An antibody Fv against a DUF2007 domain

A leucine sits one residue from the C-terminus of the target, a DUF2007 domain-containing protein from the Terrabacteria group. The starting Fv gathers heavy-chain side chains around it and extends across the neighboring helix to a strand bearing a glutamate. All structures here are predictions, and each edit's effect on binding is computed from them rather than measured.

Target: MARPKTLVAAAEFDDRSQAEEAWALLNDAGIPANVETDPGPLGRRVVSRVFVHRRDLDEAQRVLTPYVTGLG

Starting Fv: VH: QVQLPESGPRLVKPSETLSLTCSVSGESITNPYYAWTWIRQHPGKGLEWIGNIYSKGVRYYSPSLKTRLTISIDTSKNQFYLRLNSATAADTAVYYCARILIRKLDGDYYTFSIDVWGQGTTVTVSS VL: DIVMTQSPLSLPVTPGEPASISCRSSQSLTNSDGDNFLDWYLQKPGQSPQLLIYLASNRFSGVPDRFSGSGSGTYFTLKISRVEAEDVGVYYCMQSLKSSLTFGQGTKVEIK

Structure prediction before any mutation:
Amino acid sequence: MARPKTLVAAAEFDDRSQAEEAWALLNDAGIPANVETDPGPLGRRVVSRVFVHRRDLDEAQRVLTPYVTGLG
Amino acid sequence: QVQLPESGPRLVKPSETLSLTCSVSGESITNPYYAWTWIRQHPGKGLEWIGNIYSKGVRYYSPSLKTRLTISIDTSKNQFYLRLNSATAADTAVYYCARILIRKLDGDYYTFSIDVWGQGTTVTVSS
Amino acid sequence: DIVMTQSPLSLPVTPGEPASISCRSSQSLTNSDGDNFLDWYLQKPGQSPQLLIYLASNRFSGVPDRFSGSGSGTYFTLKISRVEAEDVGVYYCMQSLKSSLTFGQGTKVEIK
């Protein structure tokens, strides 16, 4: 299924569990999100991304800051 | 004294991958108060942000480069990396690695100031 | 995707005179607590950029007090009370309200 053009990747992760934790934080903040796992640009590296609507990107990244930095 | 030397090939052929290493000394790349960034400057032009990486490997990329871009980290070597696939002459620039100082403010806000810069390395994409 | 626009792009100065550089953003950089997510950087000839001012008005460590920053919302100013020869170079504003960092085009300050 093709990803809607209005969805953008808010962050990229090496580990799907990290992407799912980010997804849970976004859901708790009322921001709809999806997790997708694909081969990375180098063909052998599996990457996970959390996607949000373009209009939510800035808020999503702000909400994720304590998670991605560990400063909370 | 924190230092951020950039290294990698200075000449890259078109269609090949531009690859750079930033070797961080004087500071642990796992310190949670810091993020690590790549910035470039085209000849005679201003500064362009490329992307950020955190010690946990989470990446934020510039929208204009994201389809060709990989930023990665190796905490055991205290290094982070830039790979830009399918290079063209438009990728010719001085590339800087840099450190972002992160400070928590009141509420859900943080500052992101670039407090330490590498010396920069010129990468030329040419036949 | 916040666009940062600097004025002027070229600023010839005489040492000892004041200088003023402005930076305008396409969106407000001010949060509800009044914090302004705007930094100023200086790139001296042949050197890497260096941080001068963070959060619009705070001087970074070691920055002389002849440098001051002000502004809020979408309009910010960097002032040098008395320009010295060592202050030549290109000044950049940068917004950090969004994780996708963006810089102004730069203002080249040079001795006339």

Numbering runs sequentially along each chain. Antibody residues are marked heavy or light, and unmarked residues are the target's. Each variant is built on and compared with the template, the best design so far.

1. Heavy Y54F and Y60I, both in CDR-H2, are together favored by the calculation and enter the template. Heavy Phe54 lies against Val68 and Thr69 as the tyrosine did, so the hydroxyl seems unnecessary. Heavy Ile60 keeps Ala11 but gives up Ala10 and Gln61, while heavy Phe112 newly reaches Thr65. Neither edit can be credited alone.

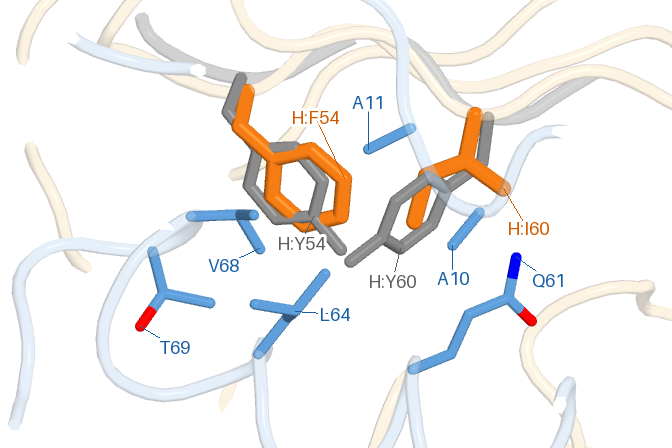
Heavy Y54F and Y60I near target Ala11, Gln61, Val68 and Thr69, with old side chains gray, new ones orange and target residues blue. Here and below, any dashes link polar atoms that lie close in one sampled model; the text goes by what most predictions agree on, which may be fewer bonds.

2. Heavy Y61K in CDR-H2 with Y110V in CDR-H3 is strongly disfavored. The lysine trades a hydrogen bond to Glu12 for a salt bridge, but brings its charge near Arg49. Where heavy Tyr110 spanned Thr65, Pro66 and Leu71, valine reaches only Thr65. Either change could be costly.

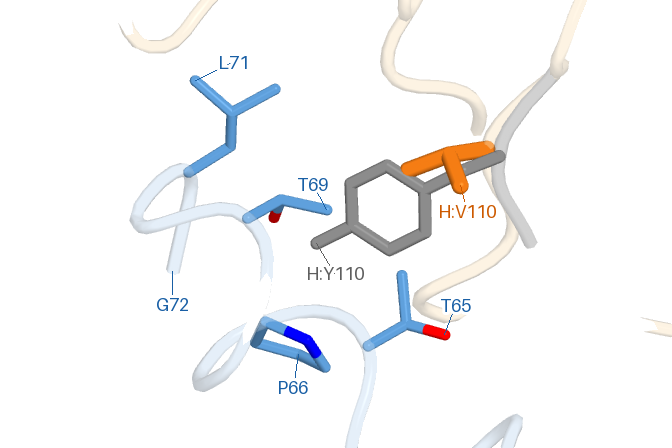
Heavy Y110V beside target Thr65, Pro66 and Leu71.

3. The calculation strongly disfavors heavy R59D in CDR-H2. Heavy Arg59 pairs backbone to backbone with Glu12 and forms salt bridges to Glu12 and Asp14. Aspartate loses these bonds and sets a negative charge beside Glu12. This acidic patch apparently wants a positive partner, even with Arg45 nearby.

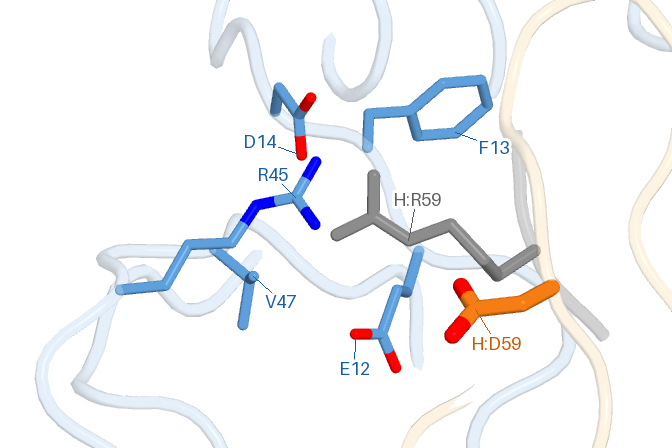
Heavy R59D beside target Glu12, Asp14 and Arg45.

4. With heavy Y61F and Y110F, the calculation is indifferent, and the template stands. Heavy Phe61 still rests on Glu12, without the hydrogen bond, and heavy Phe110 still covers Thr65, Pro66 and Leu71. The rings appear to matter more than their hydroxyls.

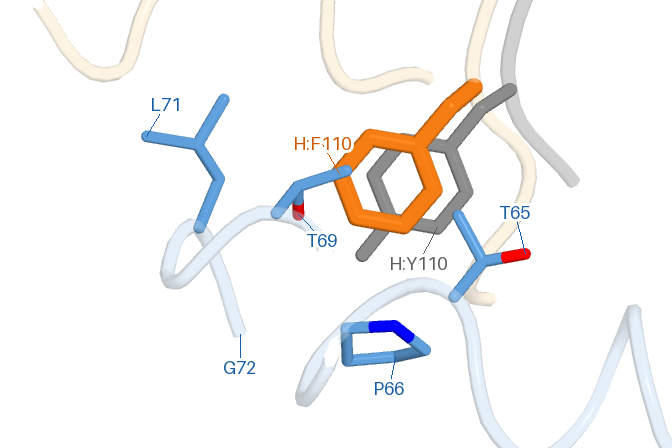
Heavy Y110F beside target Thr65, Pro66 and Leu71.

5. Heavy Y33H in CDR-H1 and D108L in CDR-H3 make a favored pair, and both are carried forward. Histidine keeps the tyrosine's contact with Leu71. Heavy Asp108 only grazed Arg62, whereas leucine settles against Arg62, Val63 and Pro66, and heavy Lys104 and Tyr110 gain hydrogen bonds to the Gly72 backbone. Covering the helix's nonpolar surface is a plausible source of the gain, though the edits are not tested separately.

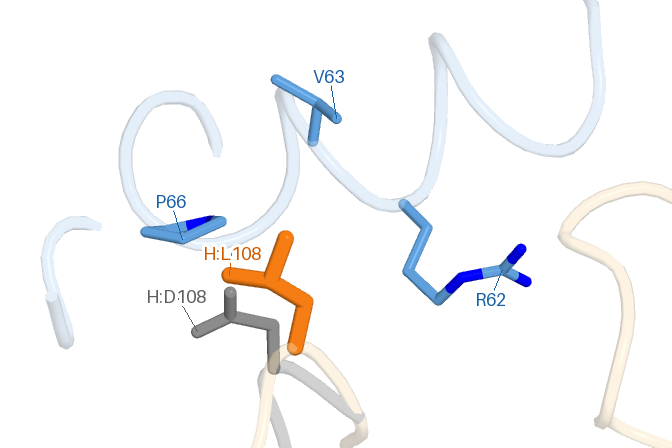
Heavy D108L beside target Arg62, Val63 and Pro66.

6. Light K98R and S99N, in CDR-L3, are disfavored. Arginine preserves the lysine's salt bridge to Asp58, and asparagine exchanges the serine's contact with Gln61 for a hydrogen bond to Thr65. These contacts offer no clear reason for the loss.

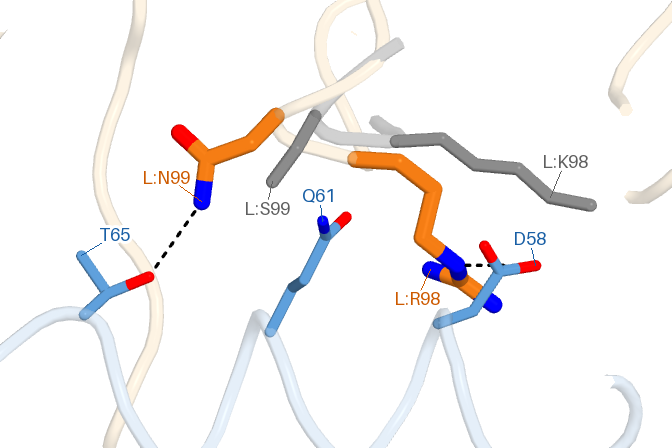
Light K98R and S99N near target Asp58, Gln61 and Thr65.

7. Combining heavy Y61H with Y110N is strongly disfavored by the calculation. Histidine loses the hydrogen bond to Glu12 and hardly reaches it. Asparagine merely brushes Thr65, abandoning Pro66, Leu71 and Gly72, and heavy Leu108 slips off Pro66. A small polar side chain is probably a poor cover for this largely nonpolar surface, though both edits may contribute.

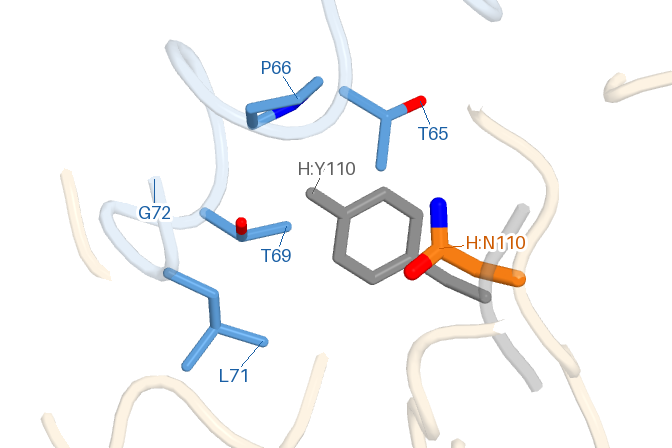
Heavy Y110N beside target Thr65, Pro66, Leu71 and Gly72.

8. Heavy P32K, in CDR-H1, is favored and joins the template. Lysine touches Leu71 as proline did and makes no salt bridge. The new contact lies elsewhere, a hydrogen bond from the backbone of light Leu97 to Arg62. Removing proline may let the loop relax, but the local contacts do not explain the improvement.

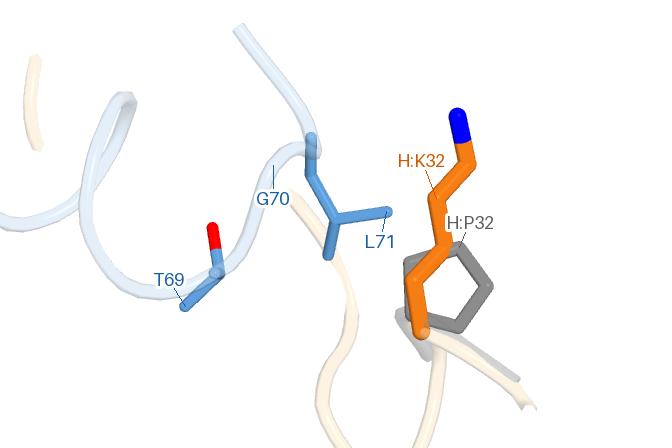
Heavy P32K beside target Thr69, Gly70 and Leu71.

9. On its own, heavy Y110I is strongly disfavored. Isoleucine retains Thr65 but loses Pro66, Leu71 and the hydrogen bond to Gly72, and light Leu97 releases Arg62. This variant isolates the position and suggests that hydrophobicity is not enough: it seems to take an aromatic ring's reach to bridge the helix and the terminal loop.

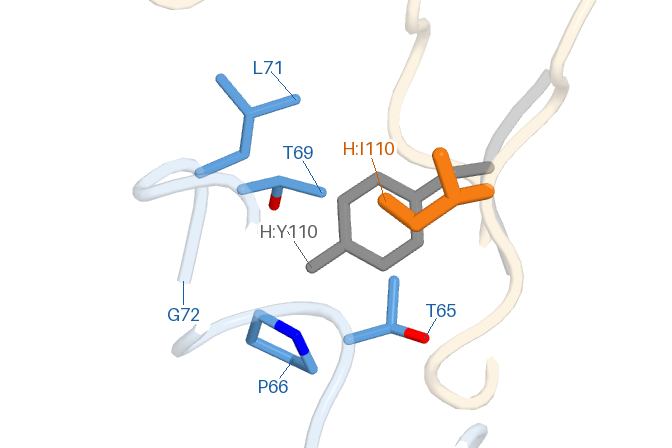
Heavy Y110I beside target Thr65, Pro66, Leu71 and Gly72.

10. Light L97I, in CDR-L3, makes no appreciable difference to the calculation and is not kept. Both residues hydrogen-bond to Arg62 through their backbone, which likely explains why a similar side chain serves equally well.

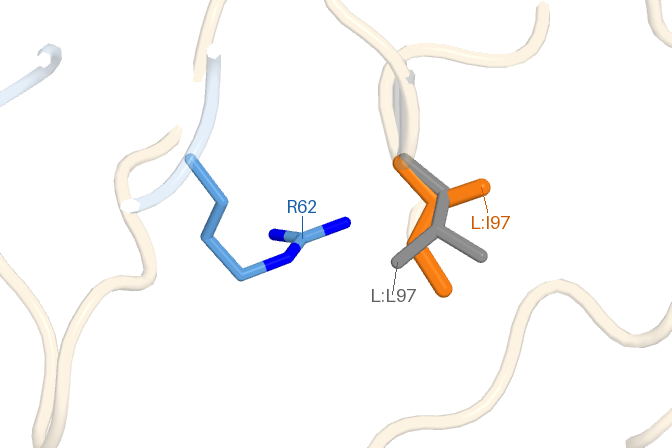
Light L97I beside target Arg62.

11. The calculation disfavors heavy I60W with light K98W. Heavy Ile60 is only loosely in touch with the target, while tryptophan hydrogen-bonds to the Ala10 backbone and lies against Ala11, Gln61 and Val68. Light Trp98 still meets Asp58 but cannot form the salt bridge, and the hydrogen bonds from heavy Lys104 to Gly72 and light Leu97 to Arg62 disappear. The lost polar interactions may outweigh the added packing.

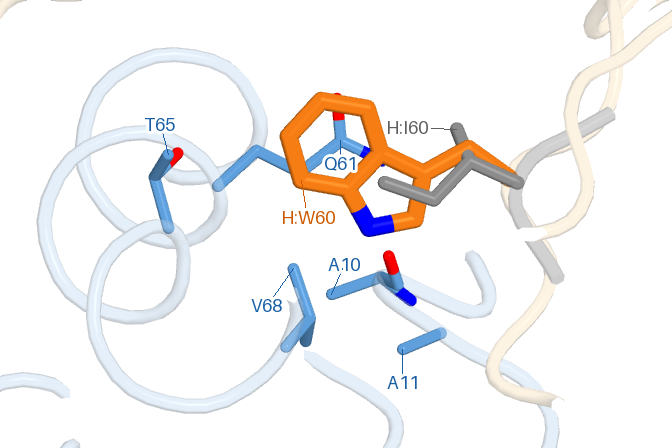
Heavy I60W among target Ala10, Ala11, Gln61 and Val68.

12. Heavy R59G together with Y110V is strongly disfavored. The complex can no longer be modelled with confidence, so no new contacts can be described. Glycine removes the charge that engaged Glu12 and Asp14, and valine removes the ring that reached Pro66 and Leu71, presumably undermining two anchors at once.

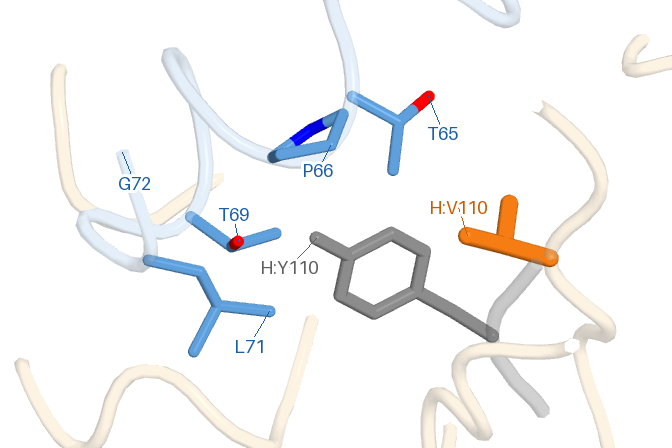
Heavy Y110V with target Thr65, Pro66, Leu71 and Gly72.

13. Heavy K32L and H33L are neither favored nor disfavored, leaving the template unchanged. Both original residues touch Leu71. Now heavy Leu32 only skims Thr69, Gly70 and Leu71, heavy Leu33 has no lasting contact, and the hydrogen bonds to Gly72 are gone. Those bonds, and the charge at heavy position 32, therefore look dispensable.

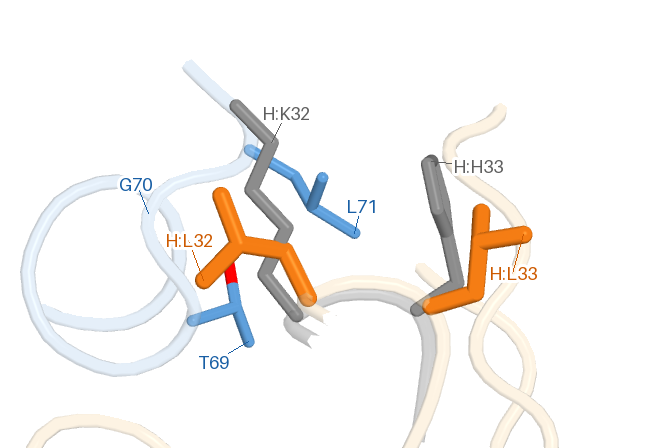
Heavy K32L and H33L near target Thr69, Gly70 and Leu71.

14. Heavy R59L, paired with I102V in CDR-H3, is strongly disfavored by the calculation. The pose shifts: heavy Leu59 leaves Glu12 and Asp14 for Gln61 and Val68, and heavy Leu108 comes off the helix. Heavy Val102 keeps Leu71 but loses Thr69. The arginine probably helps hold the Fv in register, although the valine may share the blame.

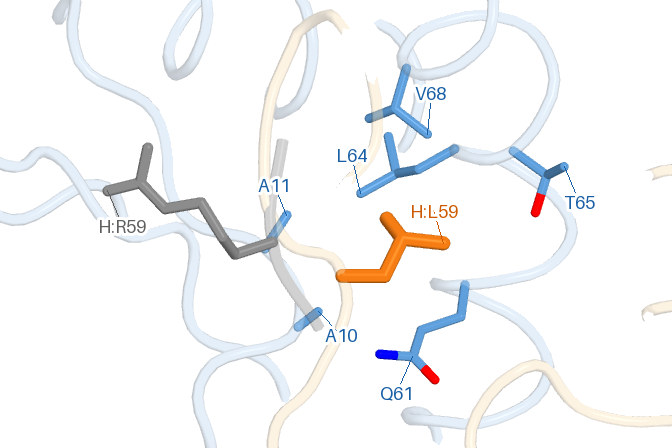
Heavy R59L near target Gln61 and Val68, with the old binder laid onto the new pose.

15. For heavy V58T, in CDR-H2, the result is disfavored. Threonine occupies the valine's place between Phe13 and Val68, and heavy Lys32 gains a hydrogen bond to the Gly70 backbone. With shape nearly unchanged, the likely cost is putting a hydroxyl between nonpolar side chains.

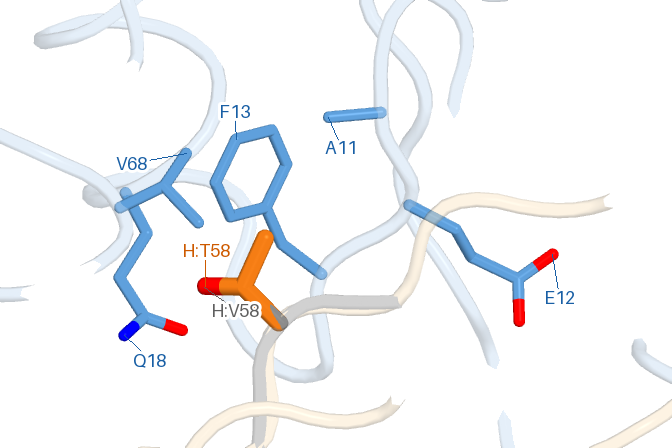
Heavy V58T beside target Phe13 and Val68.

The best design overall is variant 8, carrying heavy P32K, Y33H, Y54F, Y60I and D108L. The calculation strongly favors it over the start and models its interface confidently.

Final Fv: VH: QVQLPESGPRLVKPSETLSLTCSVSGESITNKHYAWTWIRQHPGKGLEWIGNIFSKGVRIYSPSLKTRLTISIDTSKNQFYLRLNSATAADTAVYYCARILIRKLDGLYYTFSIDVWGQGTTVTVSS VL: DIVMTQSPLSLPVTPGEPASISCRSSQSLTNSDGDNFLDWYLQKPGQSPQLLIYLASNRFSGVPDRFSGSGSGTYFTLKISRVEAEDVGVYYCMQSLKSSLTFGQGTKVEIK

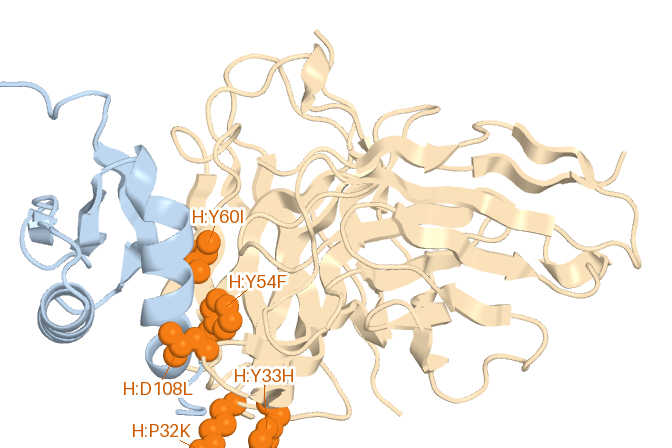
The final complex, with the target pale blue, the Fv pale orange and side chains that differ from the start as orange spheres.

The predictions favor two main anchors against this target: arginine at heavy 59 for Glu12 and Asp14, and an aromatic ring at heavy 110 across Thr65, Pro66 and Leu71. Around them they favor nonpolar cover, with valine at heavy 58 against Phe13 and Val68 and, on the evidence of paired edits, phenylalanine at heavy 54 and leucine at heavy 108. Tyrosine or phenylalanine suits heavy 61 beside Glu12, and light Lys98 and Ser99 are best left facing Asp58 and Gln61. CDR-H1 is more forgiving, though lysine is preferred to proline at heavy 32. The predictions argue against an acidic or uncharged residue at heavy 59, a smaller nonaromatic one at heavy 110, and a hydroxyl at heavy 58.